# Mutating a nanobody against a bacterial nucleotidyltransferase domain

The target is a bacterial protein containing a polymerase beta nucleotidyltransferase domain.

Target sequence: MTTEQQIVATFLPFAPEKIILFGSQAHGGNDEFSDIDLIIVYKTEKRFMDRLRDLYMAWNFSKAVDILAYTPDEFNMMIRENPFIQDAVANGKTLYARPH

The binder is a nanobody, whose CDRs are its variable loops.

Starting sequence: DVQLVESGGGSVQAGGSLRLSCAASGKTDDIDIMGWFRQAPGKEREGVAAGFTDSDGTYYADSVKGRFTVSLDNAENTVYLQMNSLKPEDTALYYCAAKVLGYRYYYGRRSGYYWGQGTQVTVSS

The target's site spans a helical stretch (F48, M49, L52, R53, Y56, M57), a loop (N60 to A64), a strand (V65, D66, L68, Y70) and nearby residues such as F33 and M78. Numbering is sequential along each chain, with no antibody scheme.

All structures and outcomes here are computed, and none has been measured. Each design mutates the template, the best binder so far. Mutated positions belong to the nanobody, and the residues they touch belong to the target.

## L101Y/Y105T/Y113H

In CDR3, L101 rests against M49, L52 and Y56, Y105 against F48 and Y70, and Y113 against D35, A64 and V65. What follows from changing all three?

Prediction: Computed binding holds about level. Y101 keeps its partners and adds a hydrogen bond to Y56, T105 retains F48, and H113 has no lasting contact. Gains may offset losses.

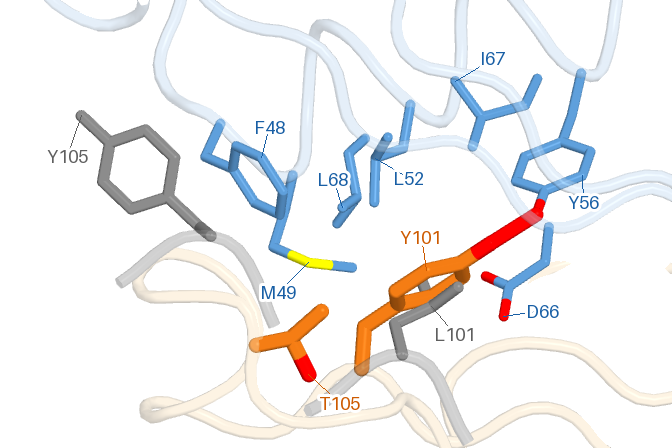
L101Y/Y105T near F48, M49, L52 and Y56, with old side chains gray, new ones orange and target residues blue. These views use one predicted model apiece and draw its polar contacts as dashes; the discussion ignores those that don't recur across predictions.

## K99R/S111E

In CDR3, K99 lies against Y56 and forms a salt bridge with D66, which S111 grazes. Can arginine and glutamate serve here?

Prediction: The design underperforms in silico and cannot be placed reliably. Arginine may fit poorly despite its charge, or glutamate may repel D66.

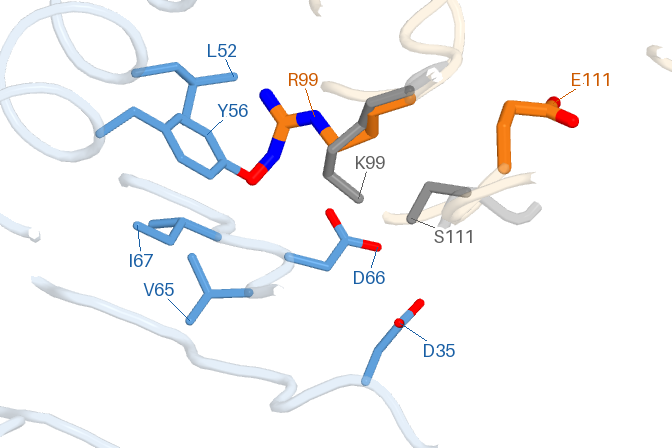
K99R/S111E near D35, Y56 and D66.

## I33V/L101T/Y107F

I33 in CDR1 has no lasting contact, L101 covers M49, L52 and Y56, and Y107 in CDR3 brushes N82. Will smaller side chains do?

Prediction: Computed binding goes down, and the placement is uncertain. Short, polar threonine may cover the hydrophobic patch poorly, though its effect is not isolated.

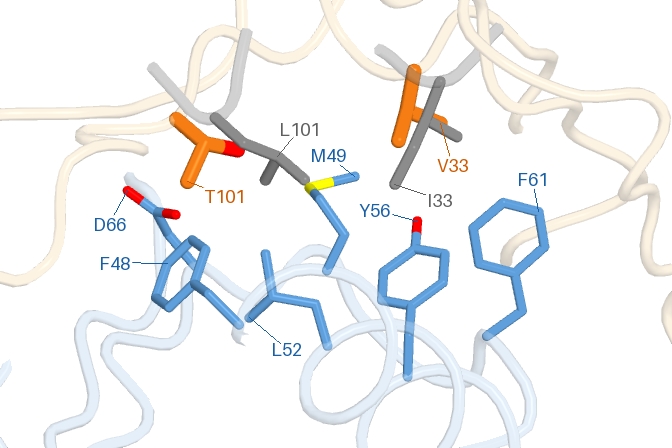
L101T/I33V near M49, L52, Y56 and F61.

## Y59I/G108A/S111Y

Y59 in CDR2 leans on M57 and F61, while G108 and S111 in CDR3 skim F84 and D66, respectively. Does position 59 need its ring?

Prediction: Little changes. I59 keeps both partners and reaches Y56, suggesting that an aliphatic side chain can suffice. A108 and Y111 make no persistent contact.

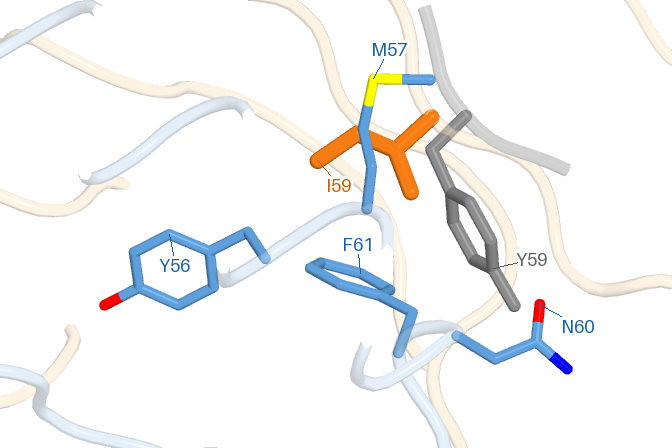
Y59I near Y56, M57 and F61.

## F52Q/K99S/Y105W

F52 in CDR2 sits against R53, K99 pairs with D66, and Y105 meets F48 and Y70. How do two polar replacements and a larger ring fare?

Prediction: This is a large predicted loss, with no trustworthy binding geometry. Serine cannot form the salt bridge, one plausible cause among the three changes.

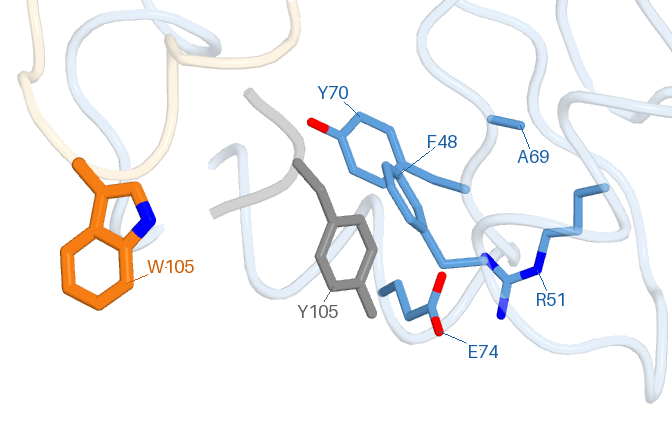
Y105W near F48, Y70 and E74, with the variant laid onto the earlier pose.

## F52L/D54E/G112F

In CDR2, F52 touches R53 and D54 forms a salt bridge with it. G112 in CDR3 grazes D35 and D66. Is there room for these substitutions?

Prediction: The design is predicted to bind more weakly, in an unresolved orientation. Losing the ring at 52 or replacing flexible glycine with bulk could be responsible.

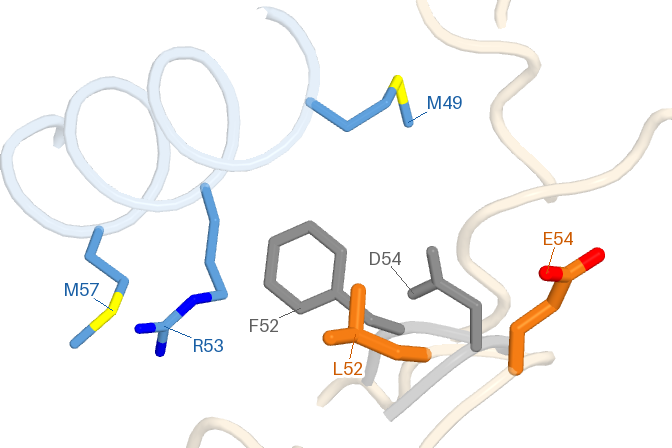
F52L/D54E near M49, R53 and M57.

## T58A/Y106F/Y113V

T58 in CDR2 brushes M57, and Y106 in CDR3 contacts M78. Y113 lies along A64 and V65 and hydrogen-bonds to D35 through its backbone. What if each loses its hydroxyl?

Prediction: The design comes out behind in the prediction and has no dependable placement. Valine may be too short at 113, but the cause remains open.

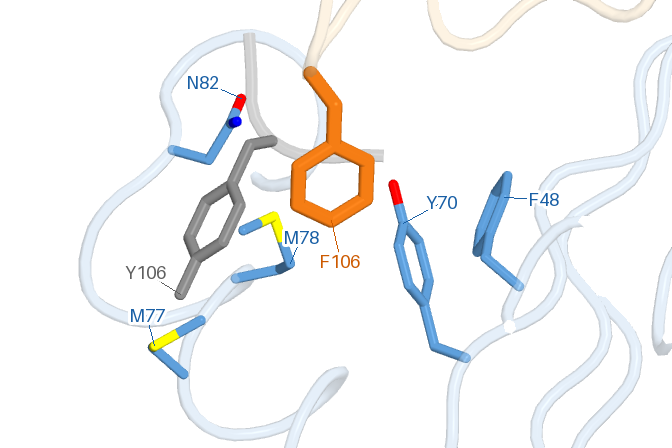
Y106F near Y70, M78 and N82.

## S55P/Y105K

S55 in CDR2 only skims R53, whereas Y105 rests on F48 and Y70. Are proline and lysine accepted?

Prediction: Computed binding is essentially unchanged. P55 has no regular partner, and K105 still meets F48, perhaps through its hydrocarbon stem. Framework F37 picks up K63.

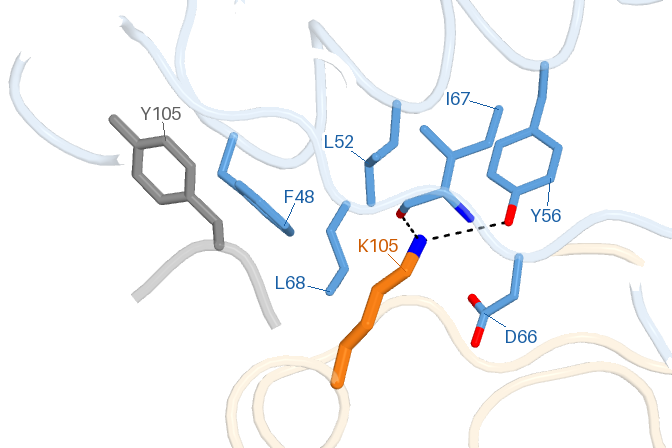
Y105K near F48, L52 and D66, with the old binder laid onto the new pose.

## D54W/Y103N/R104L

D54 pairs with R53. In CDR3, Y103 has no lasting contact, and R104 forms salt bridges with D37 and D66 and touches L68. What happens without these charges?

Prediction: The design outperforms in silico and becomes the template. W54 lies against M49 and R53, and Y106 gains a hydrogen bond to E74. N103 and L104 have no stable partners. Tryptophan's broad face may more than repay the lost salt bridges, though no mutation is tested alone.

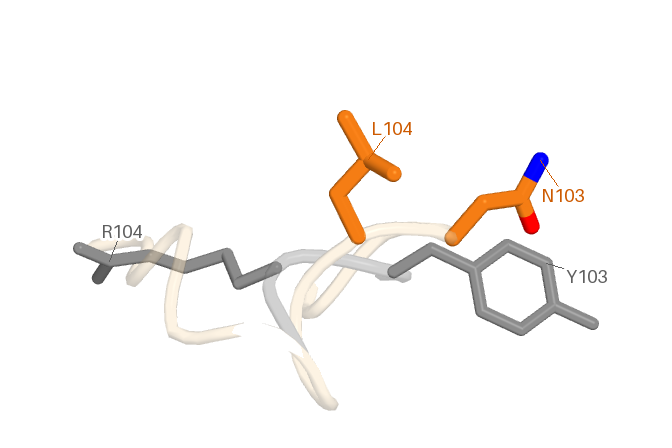
R104L/Y103N, with the old binder laid onto the new pose and no target residue close enough to draw.

## G57P/G108Y/Y113V

G57 in CDR2 grazes M57, G108 lies at the edge of L68, Y70, F84 and I85, and Y113 contacts D35 and A64. Does filling out the glycines while shortening 113 help?

Prediction: Computed binding goes down sharply. P57 reaches R53 and M57 and Y108 reaches F84, but V113 loses A64 and the binder shifts. The glycines may allow a loop shape that the replacements disturb.

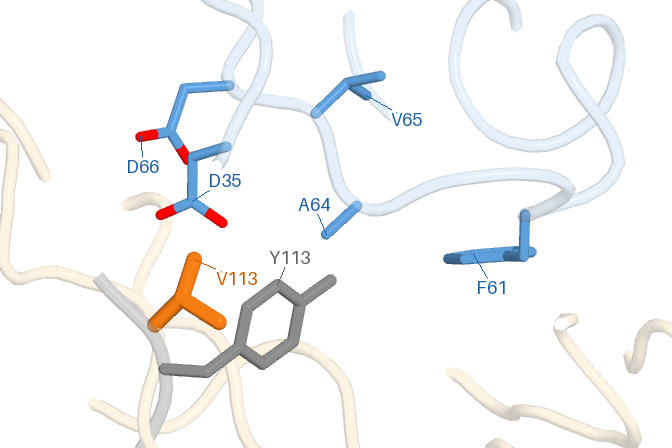
Y113V near D35, A64 and V65.

## A50V/Y105I/Y107L

A50 in CDR2 touches F61. In this template, Y105 nestles among F48, L52 and D66 to L68, with hydrogen bonds to D66 and the I67 backbone. Y107 contacts M78 and N82. How do branched hydrophobic residues compare?

Prediction: The design is predicted to bind more tightly and is carried forward. I105 and L107 only brush the target, but the binder repositions. V50 keeps F61, F52 joins it, W54 reaches M57, and framework G47 gains a backbone hydrogen bond with S62. Better seating around F61 may explain the gain.

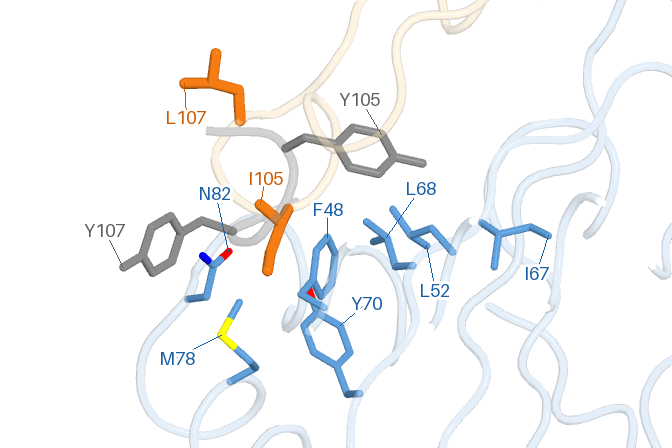
Y105I/Y107L near F48, L68, Y70 and M78.

## W54D/I105Y

W54 covers R53 and M57, while I105 skims Y70. What does restoring the starting residues do?

Prediction: The result is a predicted loss. D54 regains its salt bridge and Y105 meets F48, but the binder moves, separating S55 from M57 and Y113 from V65. At least one of W54 and I105 therefore seems to matter.

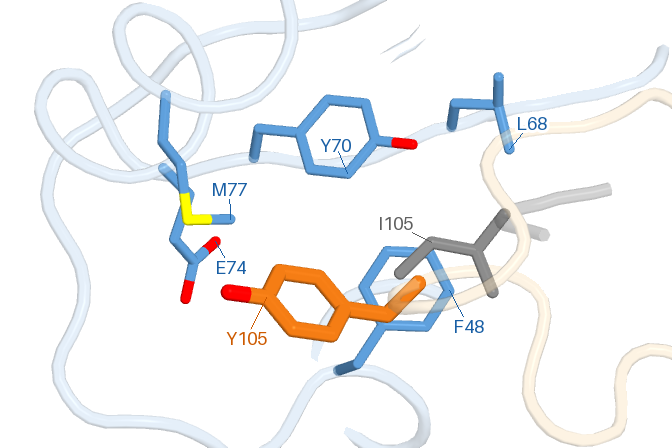
I105Y near F48, Y70 and E74.

## F52M/W54N/L107T

F52 rests on M57 and F61, W54 covers R53 and M57, and L107 grazes F84. Can CDR2 spare these rings?

Prediction: The design falls far behind in the prediction. M52 touches R53 and M57 but misses F61, and N54 hardly reaches R53. T107 adds a backbone hydrogen bond to N82. Reduced aromatic coverage is a likely cause.

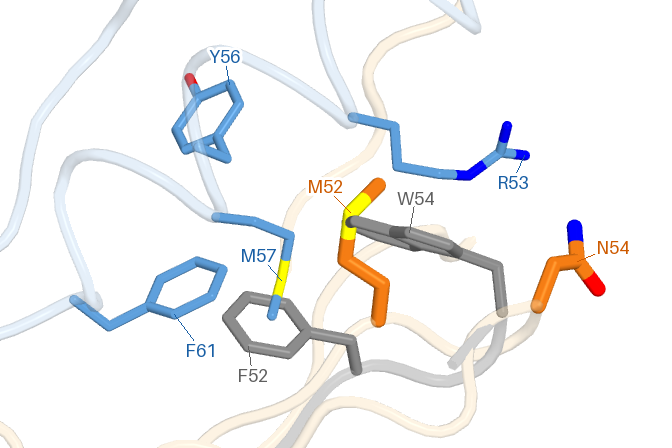
F52M/W54N near R53, M57 and F61.

## I33R/K99L/L101Y

I33, K99 and L101 all meet Y56 in this template. K99 also pairs with D66, and L101 touches M49 and L52. Can this cluster be rebuilt?

Prediction: Computed binding drops steeply, and no reliable complex emerges. L101Y was tolerated earlier, so suspicion falls on the missing salt bridge or the new charge at 33.

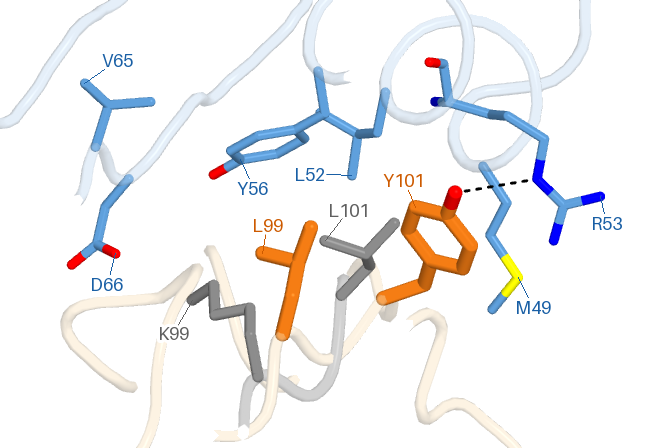
L101Y/K99L near L52, Y56 and D66.

## I33N/L104F/I105L

I33 contacts Y56, L104 now lies against D66, and I105 brushes Y70. What comes of asparagine in CDR1 and reshaped hydrophobic residues in CDR3?

Prediction: The design underperforms badly in silico, with its placement in doubt. Asparagine may cover Y56 poorly, or phenylalanine may crowd the strand.

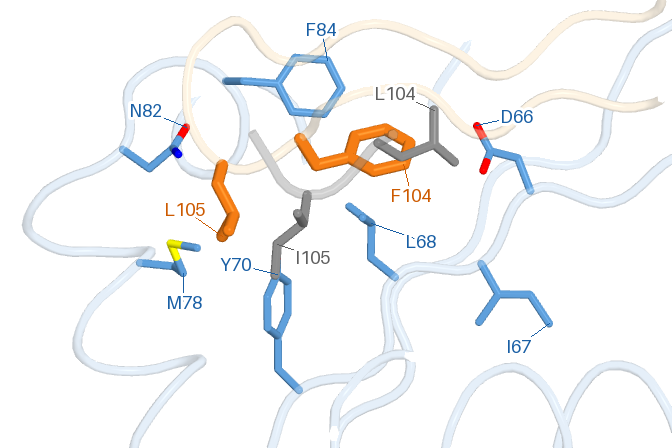
L104F/I105L near D66, L68 and Y70.

## G102D/L104E

G102 in CDR3 skims F48, M49 and L52, and L104 touches D66. How do two acidic side chains fare?

Prediction: Computed binding goes up, making this the template. D102 grazes F48 and L52, E104 has no lasting contact, and Y106 gains M78. These contacts do not clearly explain the improvement.

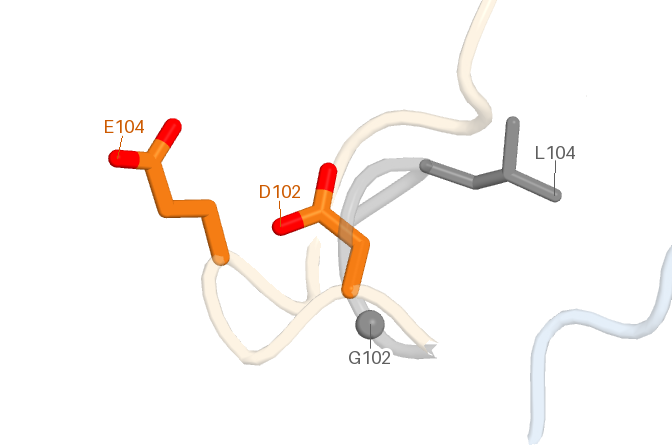
L104E/G102D, with the old binder laid onto the new pose and no target residue near enough to draw.

## The resulting nanobody

The best design overall carries A50V/D54W/G102D/Y103N/R104E/Y105I/Y107L. It comes out far ahead of the start in the prediction, with a confidently modelled interface.

Final sequence: DVQLVESGGGSVQAGGSLRLSCAASGKTDDIDIMGWFRQAPGKEREGVAVGFTWSDGTYYADSVKGRFTVSLDNAENTVYLQMNSLKPEDTALYYCAAKVLDNEIYLGRRSGYYWGQGTQVTVSS

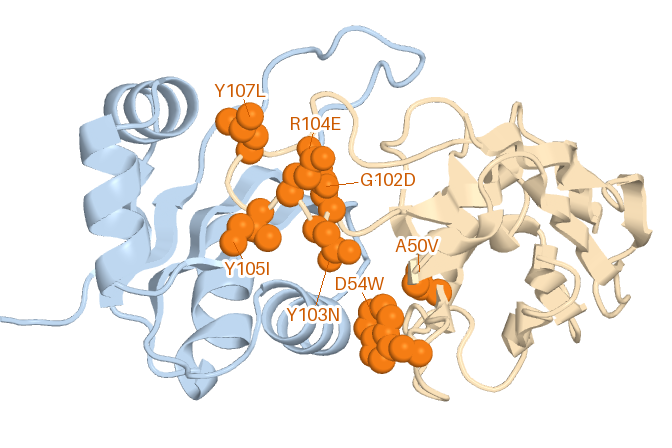
The final complex, with the target pale blue, the binder pale orange and side chains that differ from the start as orange spheres.

## What the target wants

The predictions favor hydrophobic coverage of the target's helix and adjoining loop. The binder's F52 and W54 supply rings against R53, M57 and F61, with V50 and Y59 also on F61. I33 covers Y56, and L101 spans M49, L52 and Y56. Further along, I105 meets F48, Y106 meets M78, and Y113 meets A64 and V65.

Polar contacts complete the modelled interface: binder K99 pairs with target D66, D32 with R53, and E44 with K63. In the framework, G47 bonds to the backbone of F61 and S62, F37 touches A64, and R45 touches F33.

The predictions argue against replacing I33, F52 or K99, shrinking W54, or placing threonine at 101 or valine at 113. Those changes always came with others, so individual blame is uncertain. Position 105 accepts varied side chains, and the starting salt bridges at 54 and 104 appear dispensable.